# Side-chain changes in a minibinder against a Planctomycetia protein

## The starting design

The starting design was a 75-residue minibinder with three helices, modelled against a carboxypeptidase regulatory-like domain-containing protein from Planctomycetia.

Target sequence, possibly one domain of the protein: MGGFLSASGVRWVAAAAVLAAASGCGASTADVTGTVSYQQRPVVYGTVSVIGPDQMTYYGVIQPDGTFTVAGVPVGPLKFGVYSPDPFFELPIPAAEKAKAEEARRASGIPIPPKPPKGQWFRLPPKYADPLTSGLTVDATARKAAVDLRLD

Starting binder: GERPLTEEEKLRLRQAIFMLFYQAIDLAYQIGSKEKQKEVIIVFFDALYSIDSPDIQKKYRKAIRLLQELIRLAR

This is the structural model for those sequences.
Amino acid sequence: MGGFLSASGVRWVAAAAVLAAASGCGASTADVTGTVSYQQRPVVYGTVSVIGPDQMTYYGVIQPDGTFTVAGVPVGPLKFGVYSPDPFFELPIPAAEKAKAEEARRASGIPIPPKPPKGQWFRLPPKYADPLTSGLTVDATARKAAVDLRLD
Amino acid sequence: GERPLTEEEKLRLRQAIFMLFYQAIDLAYQIGSKEKQKEVIIVFFDALYSIDSPDIQKKYRKAIRLLQELIRLAR
Repeated sequence: MGGFLSASGVRWVAAAAVLAAASGCGASTADVTGTVSYQQRPVVYGTVSVIGPDQMTYYGVIQPDGTFTVAGVPVGPLKFGVYSPDPFFELPIPAAEKAKAEEARRASGIPIPPKPPKGQWFRLPPKYADPLTSGLTVDATARKAAVDLRLD
Repeated sequence: GERPLTEEEKLRLRQAIFMLFYQAIDLAYQIGSKEKQKEVIIVFFDALYSIDSPDIQKKYRKAIRLLQELIRLAR
């Protein structure tokens, strides 16, 4: 298992395979809260993803004022992604596949982000959507819950 | 390491598959490849419908590799 985990493509695979490490139940958790901005402009729509030290991914929605909360994240080193798709554009997916996507959303339990006022949304560089490649990292302590994600 | 997933692990994995699907399908549409659009749907929904299967971790790794490929293609 050791050297196998160091390859970049295999790193993603190894992270998925480490799902069993969640056996650290009883570890301290925190609600991670904060703001998201891009070049000092608030990001007002989308989802924050957080990979915790347990290699599990946790999600929270971005509010129209740029705040977010991701609940119950194990304390330690965290990696963040910010995914902000156009809230007013619907991908032209065939109806049967749209129905499957809606079923998957419901099964996931991830809340729908509230839509921002028109004109306030803007597109982020796509590199920020993947917590493993975004470069957004924070080492959270047991009492530290506030994180300001300042994207450039 | 093919132990059965706990219900919490299944929930977290389902959430991840769903969120990564939206990223992948968005990239596939930006690239304009109908082949990649179909592949994303097939691969990600196969993983999602296999959440209770013993081979789910293999299917998840396949979905991750596809997403990484789409990221490279979209540059």

All structures here were computed, and each outcome reflects how a prediction model rated the variant's interface, with nothing measured.

Helix 1 supplied most of the interface. Near its beginning, binder Glu9 and Arg12 lay against target Met56, and binder Gln15 hydrogen-bonded to the backbone of target Ser108. Farther along, binder Phe18 and Tyr22 met the target helix bearing Ala101 and Ala104, while binder Ile25 and Tyr29 reached the target loop from Leu91 to Ile93. The binder's helix 2 leaned on the same target helix through Ile41, Phe45 and Leu48.

In each round, mutations were made in the template, the best design up to that point, and judged against it.

## Round 1: tryptophan in place of Phe18

With tryptophan in place of Phe18, the variant came out behind in the prediction. The phenylalanine, midway along helix 1, had rested on target Ala104 and Arg105. The variant could not be placed with confidence, so its contacts were unknown, but the larger indole may have been too bulky where the helices met. Phe18 stayed.

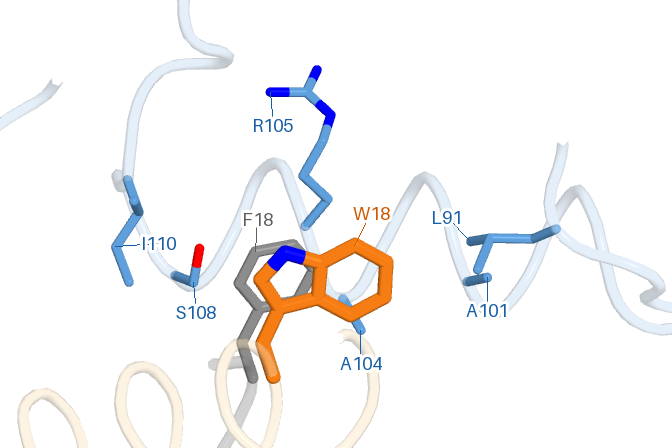
Tryptophan (orange) in place of Phe18 (gray), with target residues in blue, including Ala101, Ala104 and Arg105. These views use one predicted model apiece and draw its polar contacts as dashes; the description keeps to bonds found in a majority of the models.

## Round 2: tyrosine in place of Ile25

Tyrosine in place of Ile25, in helix 1, scored far above the template. Isoleucine had touched target Ile93, whereas tyrosine lay against both Ile93 and Pro94 and hydrogen-bonded to the backbone of target Pro92. Binder Phe21 and Tyr22 also gained contact with target Ile93, and binder Leu27 with target Pro126. The ring probably suited this proline-rich loop by covering more nonpolar surface while bringing a hydroxyl to an exposed carbonyl. This variant became the template.

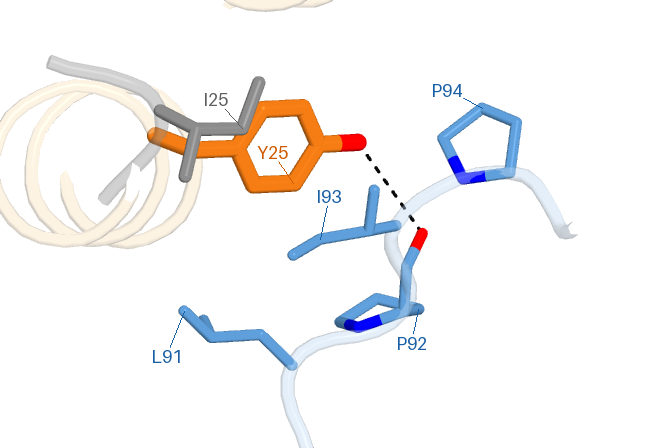
Tyrosine in place of Ile25, beside target Leu91, Pro92, Ile93 and Pro94.

## Round 3: valine in place of Tyr49

Valine in place of Tyr49 left the prediction about level. The tyrosine, in helix 2, had only grazed target Lys100, and valine made no consistent contact, so there was apparently little to lose. The template kept Tyr49.

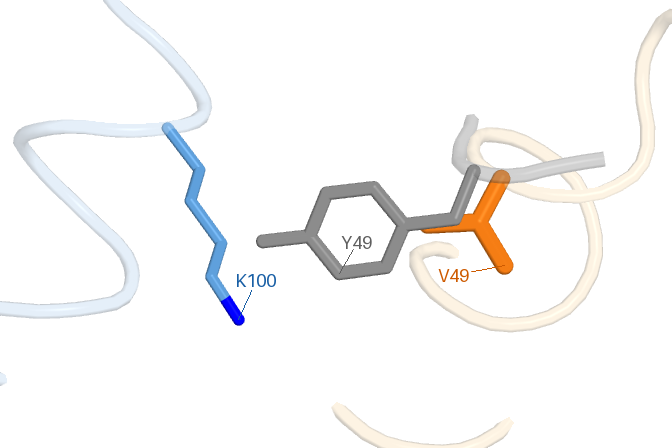
Valine in place of Tyr49, with target Lys100.

## Round 4: glutamate in place of Tyr25, leucine in place of Tyr60, tyrosine in place of Gln68

Together, glutamate in place of Tyr25, leucine in place of Tyr60 and tyrosine in place of Gln68 scored far below the template. Binder Tyr25 had engaged the target loop around Pro92. In helix 3, Tyr60 had brushed target Thr57, and Gln68 had hydrogen-bonded to target Asp130. No reliable pose emerged. Trading a ring for a charge beside a nonpolar loop was a plausible cause, but the mutations were not tested separately. None was kept.

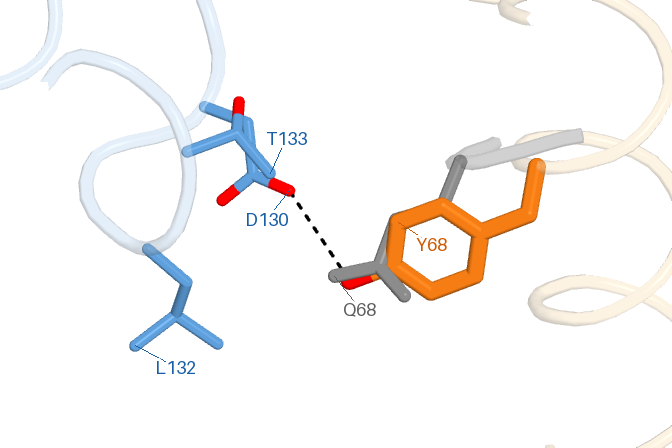
Tyrosine in place of Gln68, near target Asp130, Leu132 and Thr133.

## Round 5: phenylalanine in place of Leu11

Phenylalanine in place of Leu11 came out ahead in the prediction. Both side chains, early in helix 1, made only glancing contact with target Ala107 and Ser108. Elsewhere, binder Tyr49 settled against target Lys100, and binder Phe21 lost contact with target Ala101. These small shifts did not clearly explain the gain. Phe11 was carried forward.

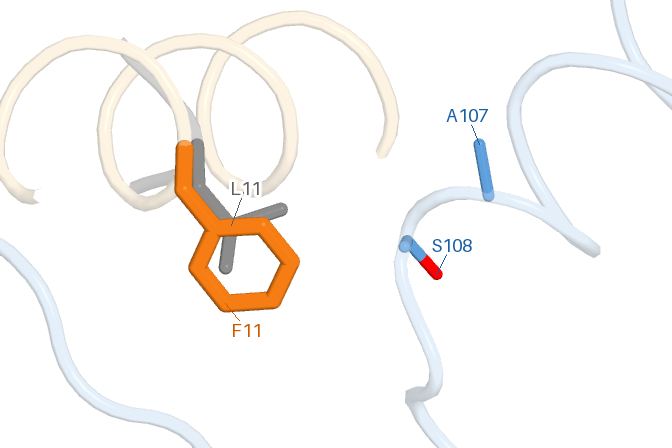
Phenylalanine in place of Leu11, near target Ala107 and Ser108.

## Round 6: aspartate in place of Tyr49

With aspartate in place of Tyr49, the design scored about even with the template. Packing against target Lys100 gave way to a salt bridge with it, while binder Tyr22 parted from target Ile93 and binder Ile71 from target Desired Asp130. Exposed charge pairs often repay little more than the cost of shedding water, which may have applied here. The mutation was set aside.

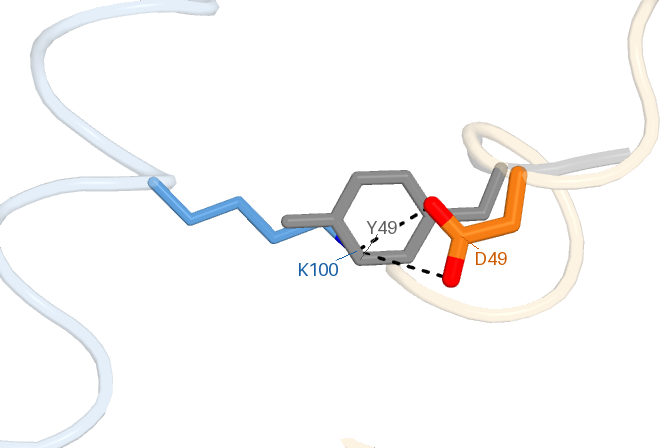
Aspartate in place of Tyr49, beside target Lys100.

## Round 7: phenylalanine in place of Gln23

The variant with phenylalanine in place of Gln23 scored below the template. Glutamine, in helix 1, had lain against target Tyr83. The ring kept that contact and added target Ala129, so the contacts alone did not account for the decline. A polar side chain may have suited the nearby loop backbone better. Gln23 remained.

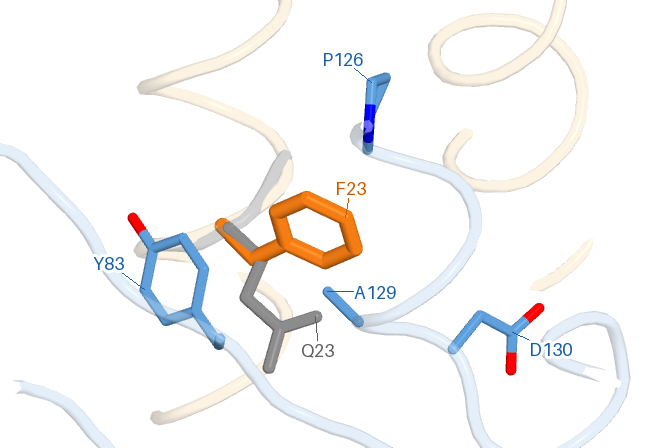
Phenylalanine in place of Gln23, among target Tyr83, Pro126, Ala129 and Asp130.

## Round 8: histidine in place of Gln15, tryptophan in place of Gln30, valine in place of Ala74

Combining histidine in place of Gln15, tryptophan in place of Gln30 and valine in place of Ala74 put the design far behind in the prediction. Binder Gln15 had hydrogen-bonded to the backbone of target Ser108 and nestled against target Ile110. Gln30 in helix 1 and Ala74 in helix 3 had merely skimmed target Arg123 and Pro126, respectively. The variant's placement was uncertain. Losing the Gln15 contacts may have mattered most, although no variant isolated that mutation. The template stood.

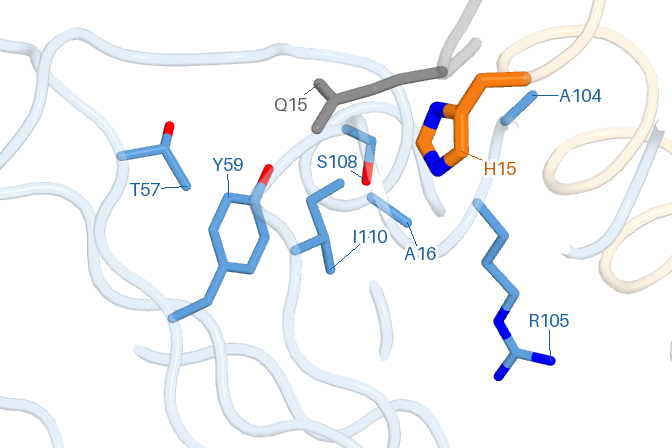
Histidine in place of Gln15, with target residues including Tyr59, Ser108 and Ile110.

## Round 9: aspartate in place of Phe11

Aspartate in place of Phe11 scored far below the template. The phenylalanine had hardly reached target Ala107 and Ser108, yet the variant had no dependable pose, so lost contacts were a thin explanation. Aspartate forms helices less readily than leucine or phenylalanine, and its charge near binder Glu7 and Glu8 may have further unsettled helix 1. Phe11 was retained.

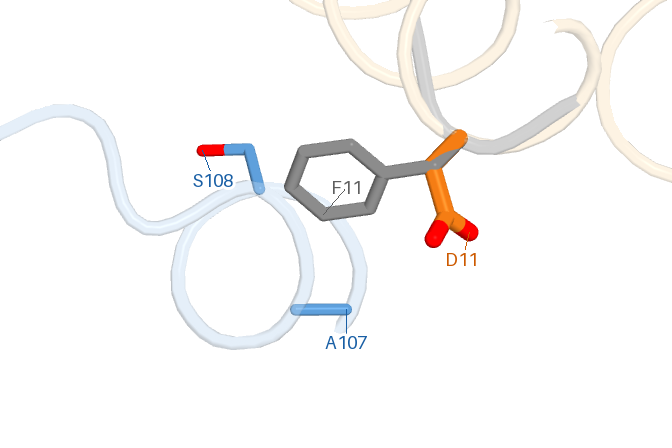
Aspartate in place of Phe11, laid onto the template's pose near target Ala107 and Ser108.

## Round 10: isoleucine in place of Phe18, arginine in place of Ile64, glutamine in place of Arg75

A variant carrying isoleucine in place of Phe18, arginine in place of Ile64 and glutamine in place of Arg75 came out ahead in the prediction. Binder Ile18 kept the contacts with target Ala104 and Arg105 and added Ala101. In helix 3, where Ile64 had scarcely met target Leu132, arginine lay against it and formed a salt bridge with target Asp130. At the binder's end, Gln75 rested on target Pro126, whereas Arg75 had lacked a steady partner.

Elsewhere, binder Gln23 gained a hydrogen bond to the backbone of target Ala129. Binder Met19 and Phe21 reached target Arg105 and Ala101, respectively, and binder Leu27 left target Pro126. Closer helix packing and the charge pair could both have helped, but the credit could not be divided. All three mutations entered the template.

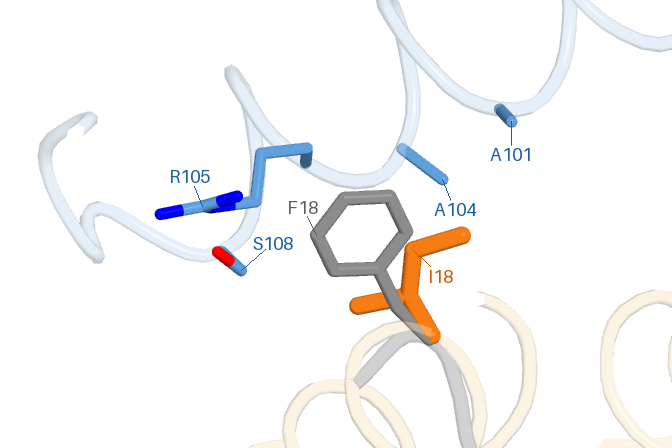
Isoleucine in place of Phe18, facing target Ala101, Ala104, Arg105 and Ser108.

## Round 11: phenylalanine in place of Tyr49

Phenylalanine in place of Tyr49 scored on a par with the template. The ring still lay on target Lys100, suggesting that the hydroxyl was dispensable. Nearby, binder Leu48 gained contact with target Ala104 as binder Phe45 lost target Ala101. The mutation was not adopted.

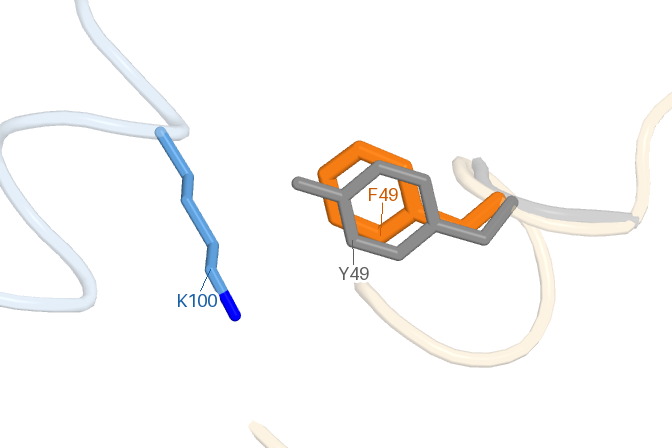
Phenylalanine in place of Tyr49, next to target Lys100.

## Round 12: tyrosine in place of Phe45

The prediction hardly moved with tyrosine in place of Phe45. From helix 2, phenylalanine had covered target Glu97, Lys100 and Ala101. Tyrosine still leaned on Glu97 and Lys100 and hydrogen-bonded to the target backbone at Glu97 and Ala101. A helical backbone already has hydrogen-bond partners, so the extra bonds perhaps offered little. Phe45 stayed.

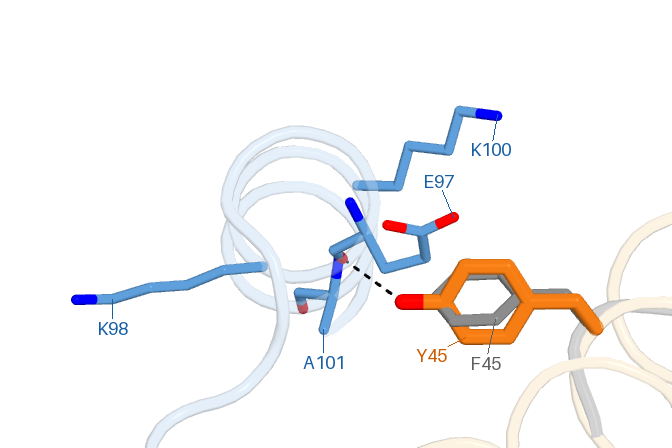
Tyrosine in place of Phe45, beside target Glu97, Lys98, Lys100 and Ala101.

## Round 13: tyrosine in place of Leu20, serine in place of Leu67, valine in place of Gln75

Tyrosine in place of Leu20, serine in place of Leu67 and valine in place of Gln75 together came out about level. In helix 1, position 20 exchanged a faint contact with target Tyr59 for packing against target Pro131. In helix 3, serine only grazed target Asp130, where leucine had rested, and the terminal valine lost target Pro126. Gains and losses may have cancelled, or each may have been minor. The template was unchanged.

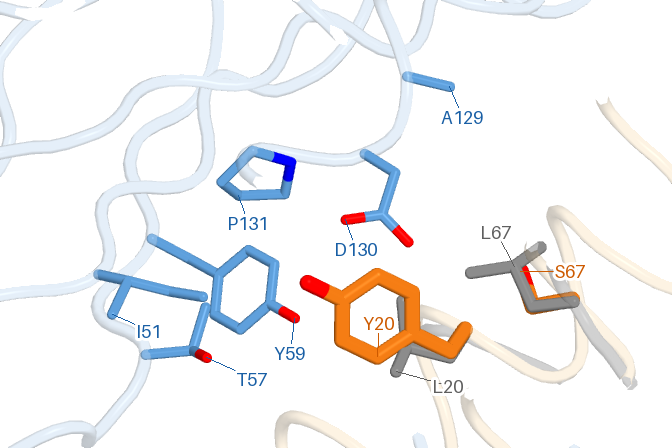
Tyrosine in place of Leu20 and serine in place of Leu67, with target residues including Tyr59, Asp130 and Pro131.

## Round 14: leucine in place of Phe45

Leucine in place of Phe45 scored much like the template. The smaller side chain kept target Glu97 but gave up Lys100 and Ala101. Binder Leu48 and Leu27 picked up target Ala104 and Pro126, respectively, possibly in compensation. The ring seemed optional, though the template kept it.

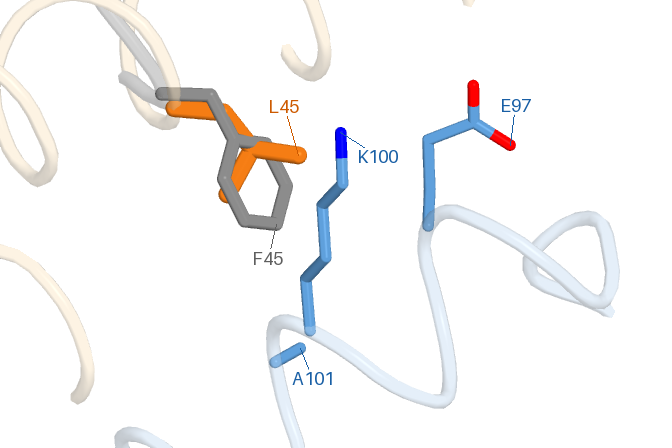
Leucine in place of Phe45, near target Glu97, Lys100 and Ala101.

## Round 15: tyrosine in place of Asp26

With tyrosine in place of Asp26, the result was roughly a tie. Aspartate, in helix 1, had hydrogen-bonded to target Tyr83 and touched target Leu91. Tyrosine lay against target Pro85 and Leu91 and bonded to the backbone of target Asp86, while binder Tyr25 lost its hydrogen bond to target Pro92. One set of interactions apparently stood in for another, and Asp26 remained.

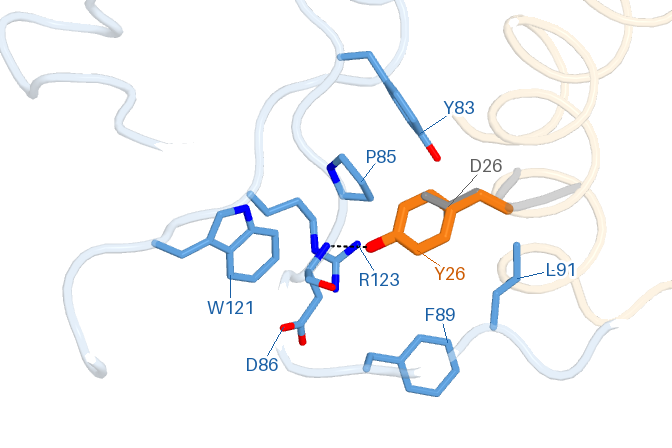
Tyrosine in place of Asp26, with target residues including Tyr83, Pro85, Asp86 and Leu91.

## Round 16: glutamate in place of Tyr29

Glutamate in place of Tyr29 came out neither ahead nor behind. Late in helix 1, tyrosine had contacted target Phe89, Leu91 and Pro92, and glutamate retained Phe89 and Pro92. Its charge could probably remain in water at this edge of the interface. It was not carried forward.

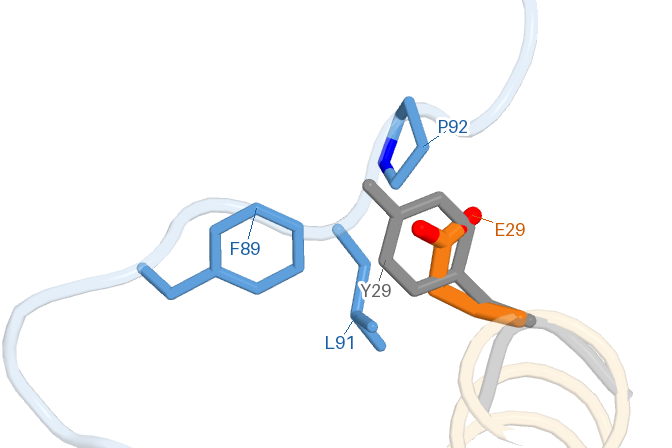
Glutamate in place of Tyr29, beside target Phe89, Leu91 and Pro92.

## Round 17: alanine in place of Tyr29

Alanine in place of Tyr29 also scored about level. Of the ring's target partners only Pro92 remained, and binder Tyr25 lost contact with target Leu91. Despite its broad footprint, Tyr29 seemed to add little to predicted binding. The template stayed as it was.

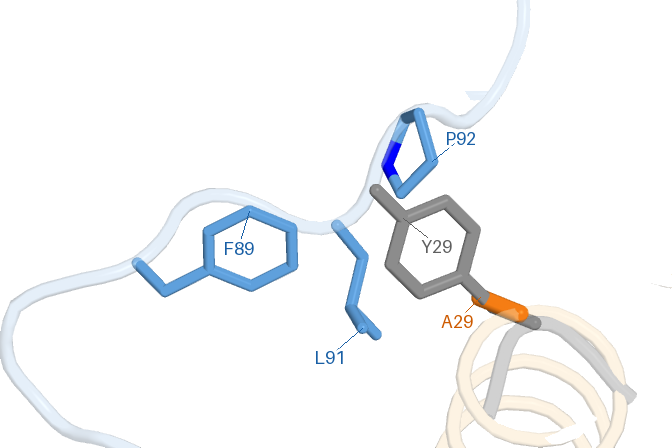
Alanine in place of Tyr29, with target Phe89, Leu91 and Pro92.

## Round 18: lysine in place of Leu73

Lysine in place of Leu73 made no appreciable difference to the prediction. Neither side chain engaged the target consistently from this spot in helix 3, which probably explained the tolerance. Leu73 was kept.

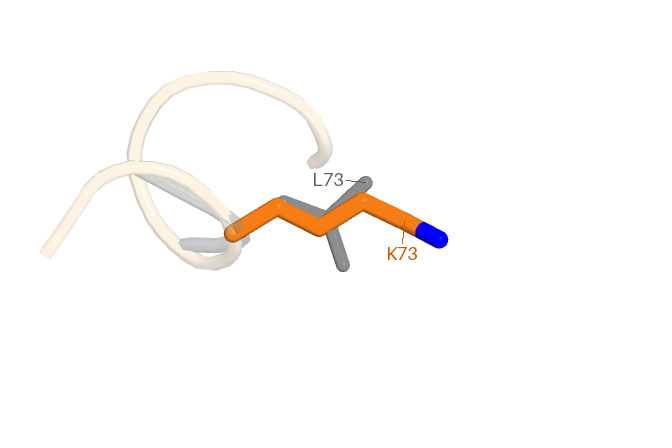
Lysine in place of Leu73, with no target residue close enough to be drawn.

## The final design

The best design was the template from round 10, which scored far above the start. It carried phenylalanine in place of Leu11, isoleucine in place of Phe18, tyrosine in place of Ile25, arginine in place of Ile64 and glutamine in place of Arg75.

Final binder: GERPLTEEEKFRLRQAIIMLFYQAYDLAYQIGSKEKQKEVIIVFFDALYSIDSPDIQKKYRKARRLLQELIRLAQ

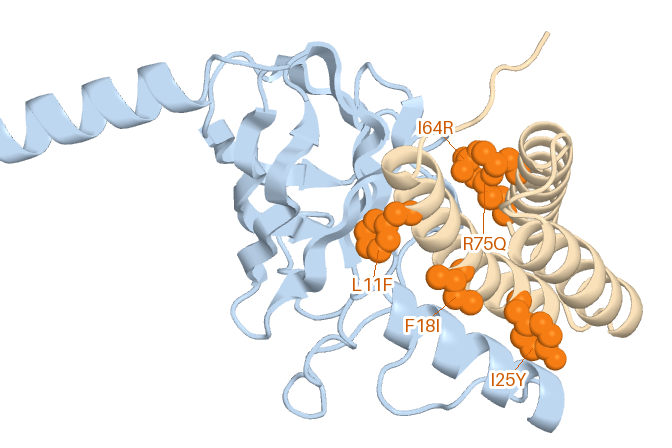
The whole final complex, with the target pale blue, the binder pale orange and the side chains that differ from the start as orange spheres.

## What the predictions favored

Helix 1 carried most of the modelled interface. The clearest preference was for tyrosine at binder position 25, against the target's nonpolar loop around Pro92 and Ile93. The predictions also favored phenylalanine at binder position 11 and glutamine over phenylalanine at 23. Support came only from combined mutations for keeping binder Gln15 beside target Ser108, and for binder Ile18 against the target helix, Arg64 beside target Asp130 and Gln75 on target Pro126.

The predictions disfavored aspartate at binder position 11 and tryptophan at 18, along with the combinations that removed Tyr25 or Gln15. Binder positions 26, 29, 45, 49 and 73 tolerated every replacement tried, and a new hydrogen bond or salt bridge among them brought no gain in predicted binding.